Interviewer: How does a small helical protein hold on to a surface where greasy, aromatic patches lie among charged side chains? That is the problem this ENTH domain-containing protein from Pentapetalae poses.

The target sequence is: MGRLWKRASGALKDRNSILAASLARKTAHRHPEVELSVIKATSHDDTKVDYDAARVVFRLICTSPVCFRAFLWALSHRMERTCSWAVALKGVILMHGALGCDSKAVRTIGRLPFDLSSFSDGHGNPKKRWGFNDFVRAYYAFVDQKSALMLITL

The starting minibinder is: MLKAKLKEKFSSFMSVAKKIFSSSDDDDESNKFLQKVADFVMADFFSSSSTNSITSSRSSVFSKFREFFGDD

The predicted pose of the binder on its target:
């Protein structure tokens, strides 16, 4: 019962985030097409990643330093506001994939633009909640170290 | 020395993943999703530290991402 309401609430939050991003004014660091794809790639769905959205993100950021900066802003903004382990986890997945881009901008970011080392989702079964939180934190720590190593080895 | 820190974080992640998988019901769709993530991380980690490190590992991240997350 609570899981169904959490999924419905998550889907509504995602639709609201998409609407807000589609109405956002393009600026130096806000790019609606990048922001929309980030939201879709980091939805509250705890069963899968939207690969089509992730692929759009990778295409945009691998070819455009402007889009990469917009990606970092959009992802950081979403990670700073989320209490969902699924959203947080998918943000780390998306960032991990982004490190595959062969560009100077990506190779030189150093530390990740968000901090999930103290991340906690307070919802759901206590046993599973502790596992999800530990998984997110440990994965974040790995990707953060990988990104830092890429900078050092230039 | 710097690769040692990456190995440490990888080992810590795999330890957490193993605890979750050994104590969880395998029927859970979220658990299946976490398994895919762990497999993706493992594939990426060993490709970057293996004898194939001379080859372009950057393109292999994208094909691994597609492999683990690209099901329709």
């Amino acid at each position: 019962m609570g899981r169904l309401w959490k999924r419905a609430s998550g889907a509504l939050k995602d639709r609201n985030s998409i609407l807000a991003a589609s109405l956002a004014r393009k600026t130096a660091h806000r790019h609606p097409e990048v922001e929309l794809s980030v939201i879709k790639a980091t939805s509250h769905d705890d069963t899968k990643v939207d690969y089509d959205a992730a692929r759009v993100v990778f295409r945009l950021i691998c070819t455009s330093p402007v889009c990469f900066r917009a990606f970092l802003w959009a992802l950081s903004h979403r990670m700073e506001r989320t209490c969902s382990w699924a959203v947080a986890l998918k943000g780390v997945i998306l960032m991990h994939g982004a490190l595959g881009c062969d560009s100077k901008a990506v190779r030189t970011i150093g530390r990740l633009p968000f901090d999930l080392s103290s991340f906690s989702d307070g919802h759901g079964n206590p046993k599973k909640r502790w596992g999800f939180n530990d998984f997110v934190r440990a994965y974040y720590a790995f990707v953060d170290q990988k990104s830092a190593l890429m900078l050092i080895t230039l | 020395m710097l690769k040692a820190k990456l190995k440490e974080k990888f080992s810590s992640f795999m330890s957490v993943a193993k605890k979750i998988f050994s104590s969880s019901d395998d029927d859970d769709e979220s658990n299946k999703f976490l398994q895919k993530v762990a497999d993706f991380v493992m594939a990426d980690f060993f490709s970057s530290s293996s004898t194939n490190s001379i080859t372009s590992s950057r393109s292999s991240v994208f094909s691994k991402f597609r492999e683990f997350f690209g099901d329709d």

Designer: It has to cover the nonpolar patches while suiting the charges around them. Binder helices 1 and 2 lie against target F135 and F142, helix 2 also reaches target L89 and I93, and helix 3 sits by target F58 and G100. All structures and binding effects here are a model's predictions, not measurements.

Interviewer: Each mutant is compared with the baseline, the best design so far, and every swap is in the binder. What do S30M and V61Q do?

Designer: They are predicted to be tolerated, with little change. In helix 2, methionine gives up serine's hydrogen bonds to target R3 and D46 but adds contact with target F132. In helix 3, glutamine trades packing on target G97 for a hydrogen bond to the target's H96 backbone. Gains and losses may cancel, and the baseline stays.

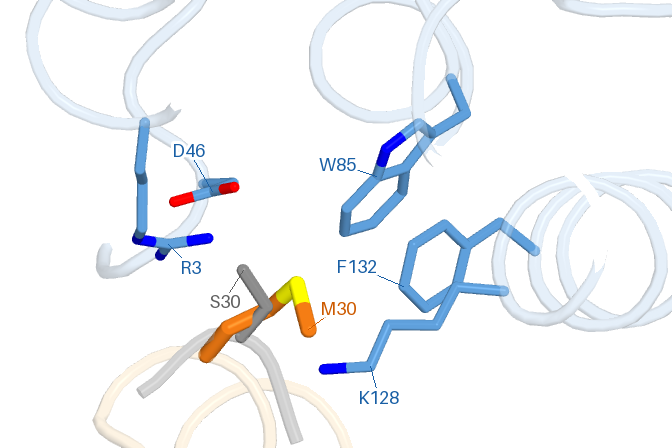
S30M near target R3, D46, W85 and F132, with the old side chain gray, the new one orange and target residues blue. Throughout, dashed lines are the polar contacts of just the one model drawn; the text goes by what most predictions agree on, which may be fewer bonds.

Interviewer: What about F13Y with F33M?

Designer: That mutant is far less likely to bind, by the model. Binder F13, in helix 1, normally rests on target F135, A138 and Y139, while binder F33, in helix 2, spans target T47 to V49, L89, K90 and I93. An added hydroxyl or a lost ring could disturb these patches, but no reliable pose emerges to tell us.

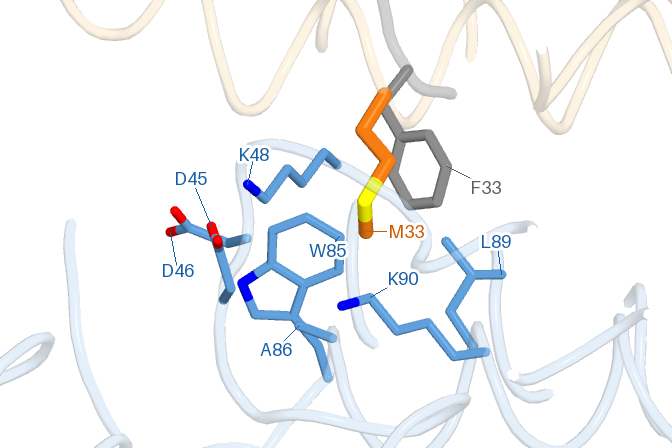
F33M with target D46, K48, W85, L89 and K90.

Interviewer: And A17W with R58T?

Designer: The predicted effect is neutral, so neither is kept. Tryptophan in helix 1 touches target F135 just as alanine does, finding no new partner for its bulk. Threonine in helix 3 lies against target G100, whereas arginine reaches target D102.

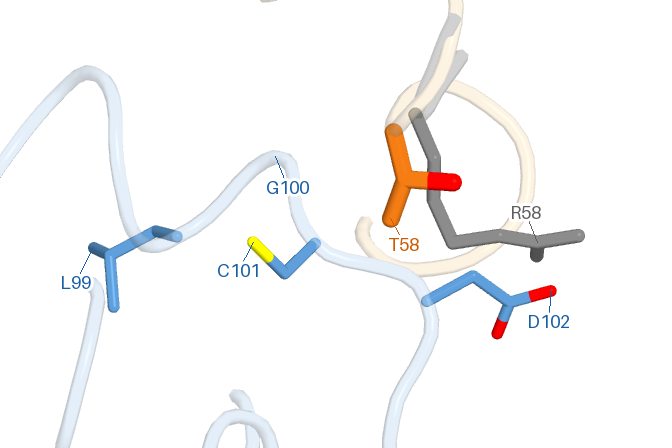
R58T beside target L99, G100, C101 and D102.

Interviewer: Suppose F13Y comes with V16R.

Designer: That is expected to hurt badly. Arginine forms a salt bridge with target D134 but loses valine's packing on target F135 and A138. Tyrosine leaves target F135 and Y139, and the binder's N-terminal end sheds contacts. A salt bridge seems poor payment for that nonpolar packing. F13Y is now in two damaging pairs, though never tested alone.

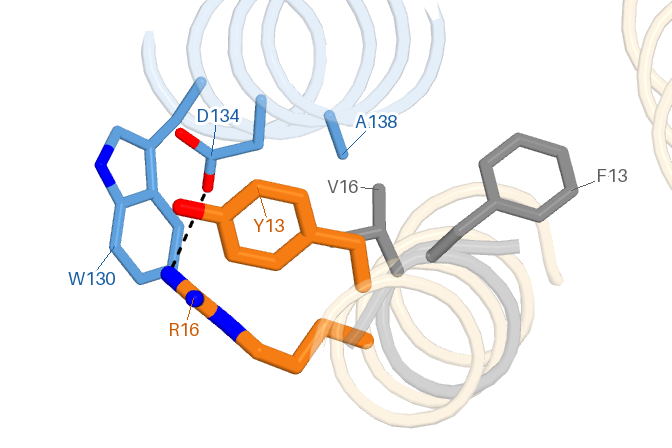
F13Y and V16R near target W130, D134 and A138, with the old binder laid onto the new pose.

Interviewer: How do K9N and V41A fare?

Designer: They are predicted to be severely damaging, and the model cannot place the binder with confidence. In the baseline, binder K9 in helix 1 lies along target A141, F142 and Q145, and binder V41 in helix 2 meets target Y139 and F142. Shortening both may leave that aromatic patch poorly covered.

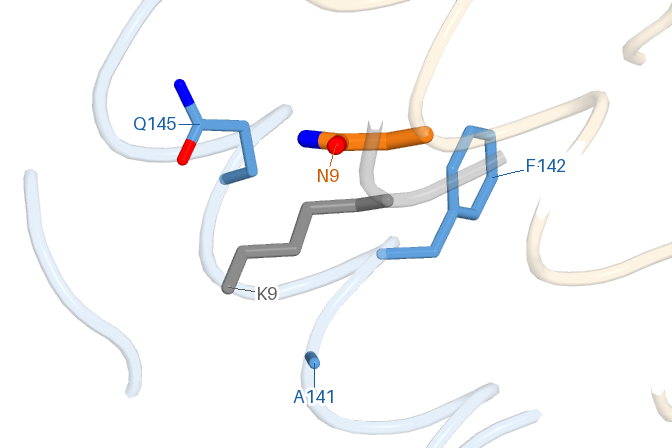
K9N by target A141, F142 and Q145.

Interviewer: What happens with D28Q and S30K?

Designer: Expected binding hardly moves, and the baseline stands. Neutralizing binder D28, in the loop before helix 2, removes its salt bridge with target K128. The new lysine makes one with target D46 and lies along target W85 and F132, perhaps compensating.

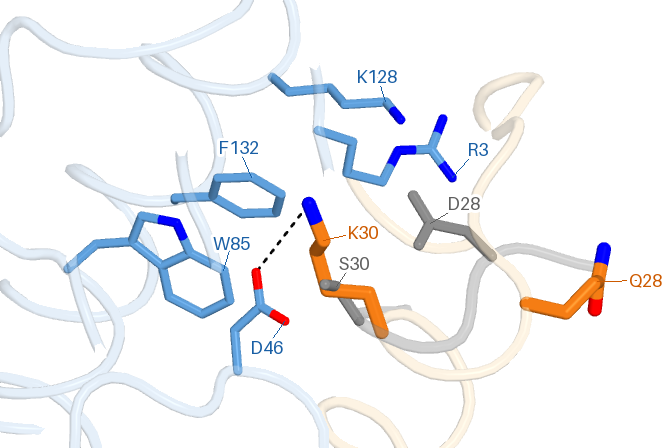
S30K and D28Q with target R3, D46, W85, K128 and F132.

Interviewer: Take F62P and F69V, both in helix 3.

Designer: The model makes this mutant less likely to bind. Proline still touches target F58, G100 and C101 but loses target C62, and it tends to disrupt helices. Valine no longer reaches target V49 and I93, touching target Y51 instead. Either backbone strain or lost aromatic packing could be responsible.

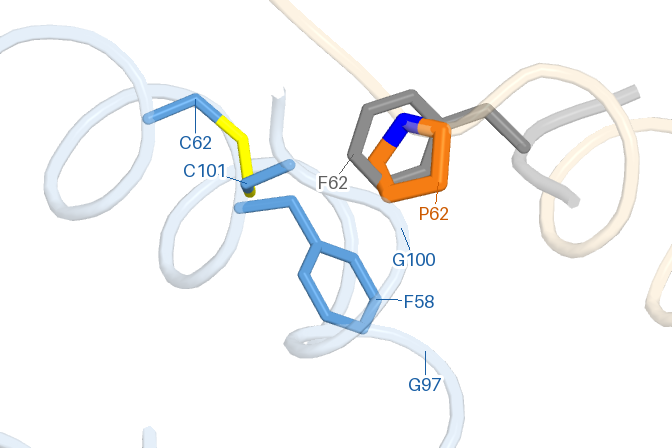
F62P against target F58, C62, G97, G100 and C101.

Interviewer: And V37A with R58K?

Designer: Both together are predicted to be tolerated, without a gain worth keeping. Valine in helix 2 touches target L89, I93, F135 and Y139, while alanine retains only F135. Lysine finds no lasting partner. The contacts don't explain why these losses cost so little.

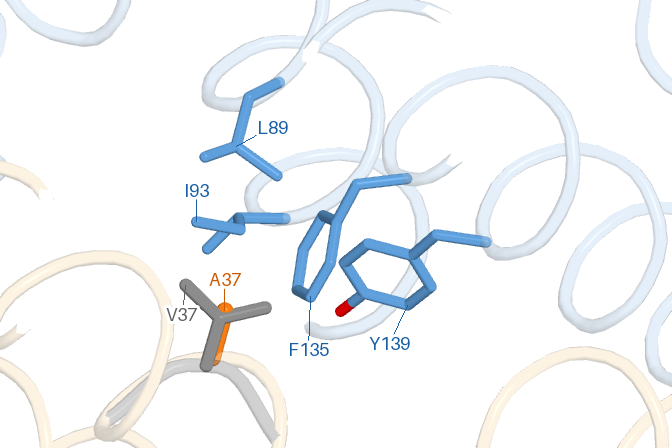
V37A among target L89, I93, F135 and Y139.

Interviewer: What if K9N is paired with F33L?

Designer: The mutant is about as likely to bind as the baseline, by the model, and is set aside. Asparagine stays on target A141 and F142, adding a hydrogen bond to the A141 backbone. Leucine keeps only target T47 and L89, so the ring at binder position 33 appears dispensable here. Since K9N can be accommodated, suspicion for its earlier pairing shifts toward V41A, or the combination.

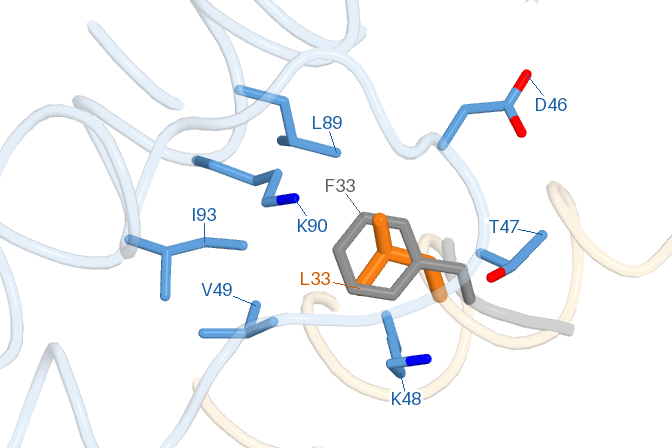
F33L near target T47, K48, V49, L89, K90 and I93.

Interviewer: How about K9H and V16L?

Designer: A large drop in binding is predicted. Histidine keeps lysine's partners, while leucine holds target D134 and F135 but loses target A138. Binder K5 also leaves target Q145. Valine's compact shape may fit better, but such modest contact changes don't account for so large an effect.

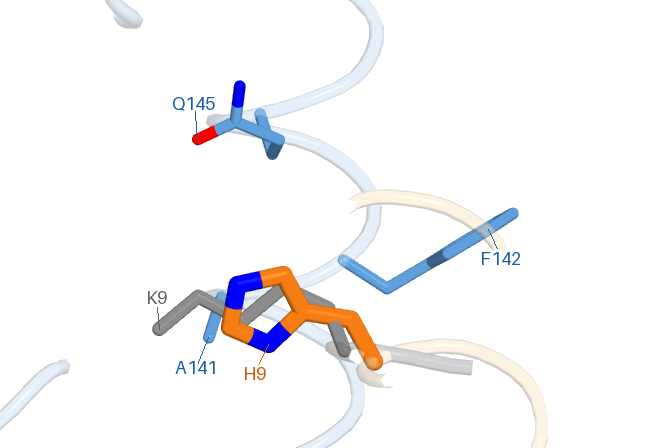
K9H alongside target A141, F142 and Q145.

Interviewer: What do F10W and F40E bring?

Designer: They are expected to hurt. Tryptophan in helix 1 meets only target F142, as phenylalanine does, and glutamate in helix 2 abandons the ring's contact with target H96. Binder A17 and I20 also come off target F135. The larger ring may displace helix 1, or the lost histidine packing may matter.

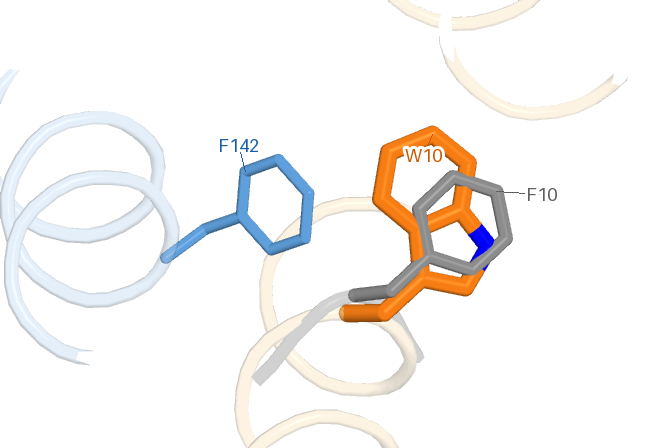
F10W next to target F142.

Interviewer: And K9Q with R58F?

Designer: This pair is predicted to be highly damaging. It replaces the lysine over target F142 and the arginine by target D102, removing two positive charges. With no trustworthy pose, I can't say whether charge, shape or something else is responsible.

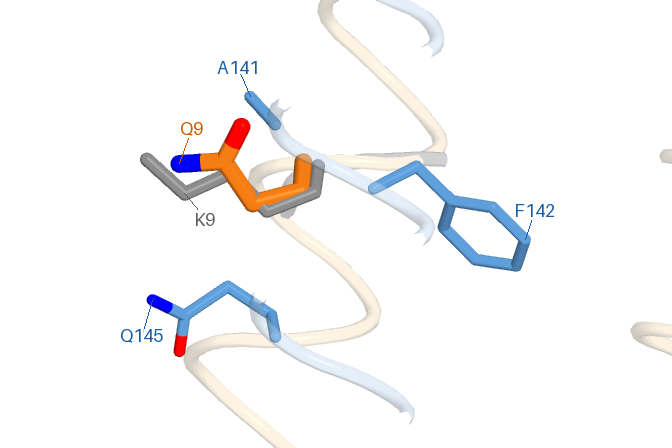
K9Q with target A141, F142 and Q145.

Interviewer: What is the prediction for K3P and F62L?

Designer: They are expected to help, and this mutant becomes the baseline. In the N-terminal loop, lysine only grazes target L149, whereas proline rests against it, although binder L2 loses its contacts. In helix 3, leucine keeps target F58 and G100 and exchanges target C62 and C101 for G97. Proline may steady the loop, and leucine may fit more closely where the target's glycines leave backbone exposed. The pair shares the credit.

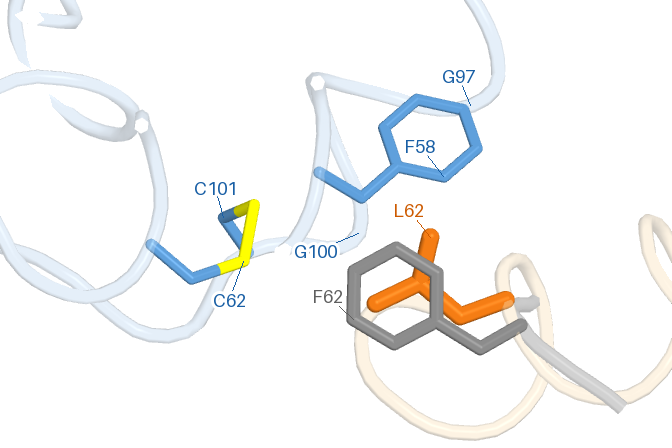
F62L beside target F58, C62, G97, G100 and C101.

Interviewer: From there, what about L2E and S24F?

Designer: They are predicted to be tolerated, but no better, so neither carries forward. Both replace loop residues that have no stable target contact in this baseline. Glutamate just brushes target L149, and phenylalanine leans on target K128. These peripheral contacts seem to add little.

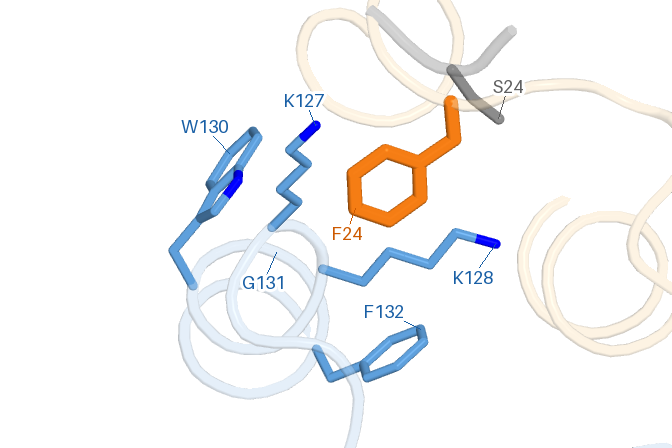
S24F near target K127, K128, W130, G131 and F132.

Interviewer: Suppose S30Q accompanies the reversal L62F.

Designer: Binding becomes much less likely, by the model, which finds no dependable pose. The swaps replace serine's hydrogen bonding to target D46 and leucine's fit on target F58, G97 and G100. Yet phenylalanine sits there in the starting design, and methionine and lysine are accommodated at binder position 30, so bulk alone is no explanation.

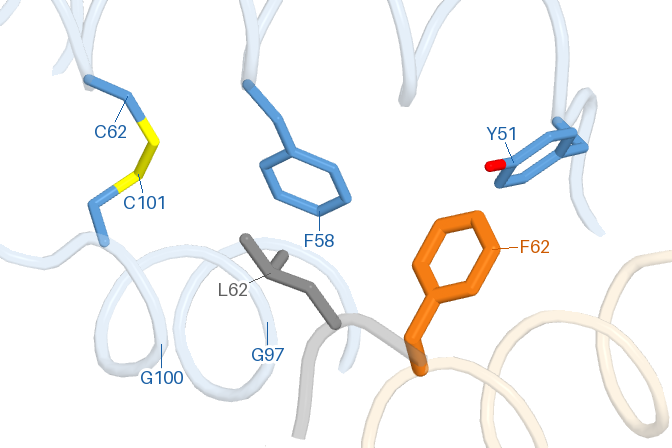
L62F near target F58, C62, G97 and G100, with the mutant laid onto the earlier design's pose.

Interviewer: And L62F with F33Y?

Designer: That combination is predicted to be damaging. Tyrosine spreads onto target D46, W85 and I93 while leaving K90, and binder S30 loses a hydrogen bond to target D46. Phenylalanine returns to target C62 and C101, giving up G97. Touching more residues needn't mean a better fit. Both reversals fare worse, which supports leucine without isolating it.

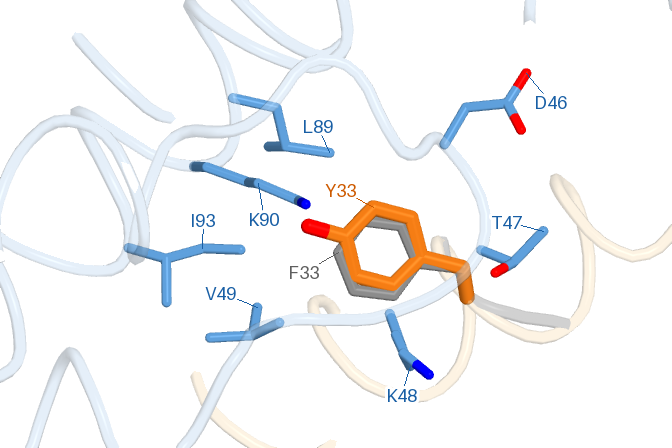
F33Y among target D46, T47, K48, V49, L89 and I93.

Interviewer: How do V16K and D44W turn out?

Designer: They are expected to hurt greatly. Lysine loses valine's hold on target D134, F135 and A138. Tryptophan in helix 2 still hydrogen-bonds to target H96 but cannot keep aspartate's salt bridge with target K146. The binder shifts, and helix 1 contacts rearrange. Every replacement of binder V16 comes with a large predicted loss, though always alongside another swap.

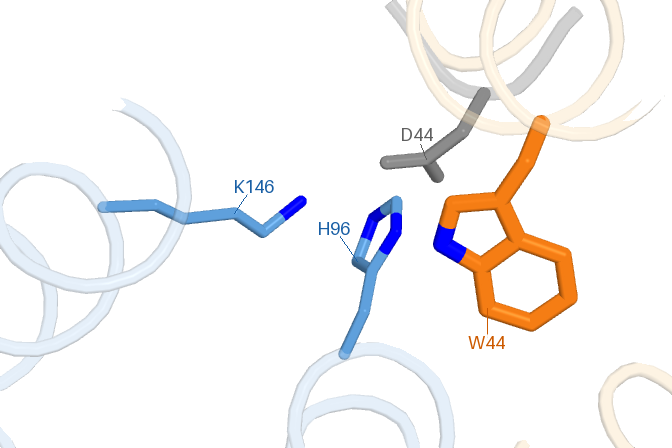
D44W by target H96 and K146.

Interviewer: What about T55L and R58Q?

Designer: These helix 3 swaps are predicted to be advantageous, and both are kept. Threonine scarcely reaches target T153, while leucine lies against target R107, T153 and L154. In the baseline, binder R58 sits near the like-charged target R107. Glutamine removes that positive charge, retains packing on target G100, R107 and M150, and hydrogen-bonds to the backbone of target L99 and C101. Added packing and relieved repulsion plausibly both contribute.

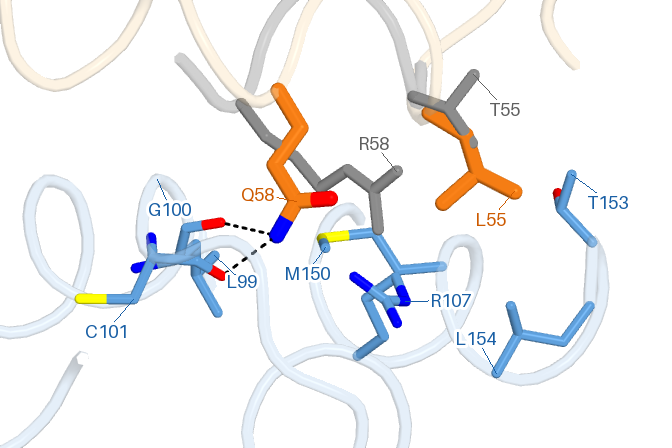
R58Q and T55L with target L99, G100, C101, R107, M150, T153 and L154.

Interviewer: Which design comes out best overall?

Designer: That one, carrying K3P, T55L, R58Q and F62L. It is more likely to bind than the start, by the model, and its interface is confidently predicted.

Its sequence is: MLPAKLKEKFSSFMSVAKKIFSSSDDDDESNKFLQKVADFVMADFFSSSSTNSILSSQSSVLSKFREFFGDD

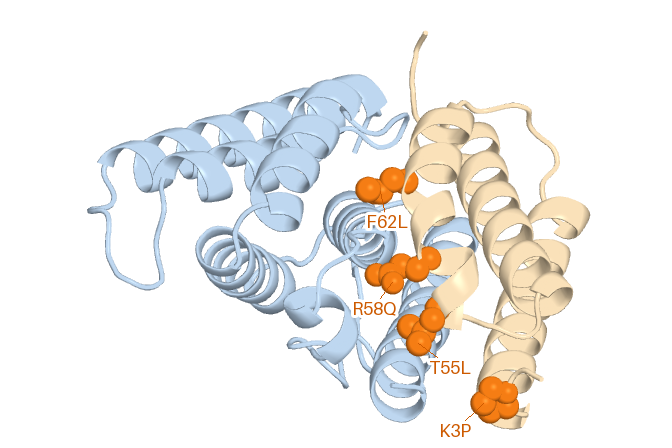
The whole final complex, with the target pale blue, the binder pale orange and side chains that differ from the start as orange spheres.

Interviewer: So what does this target want from a binder?

Designer: The predictions favor nonpolar cover for the target's F135 to F142 stretch, from binder F10, F13, V16 and V41. They favor keeping binder F40 at target H96, binder D44 near target K146, and binder F65 and F69 by target I93. Binder P3 suits target L149, leucines suit binder positions 55 and 62, and a neutral hydrogen-bonding side chain suits binder position 58, beside target R107. Binder positions 30, 33 and 37 allow some variation.

The predictions discourage a hydroxyl at binder position 13, larger or charged residues at 16, shrinking 41, and proline at 62. Because every swap comes with a partner, each of these preferences remains an inference.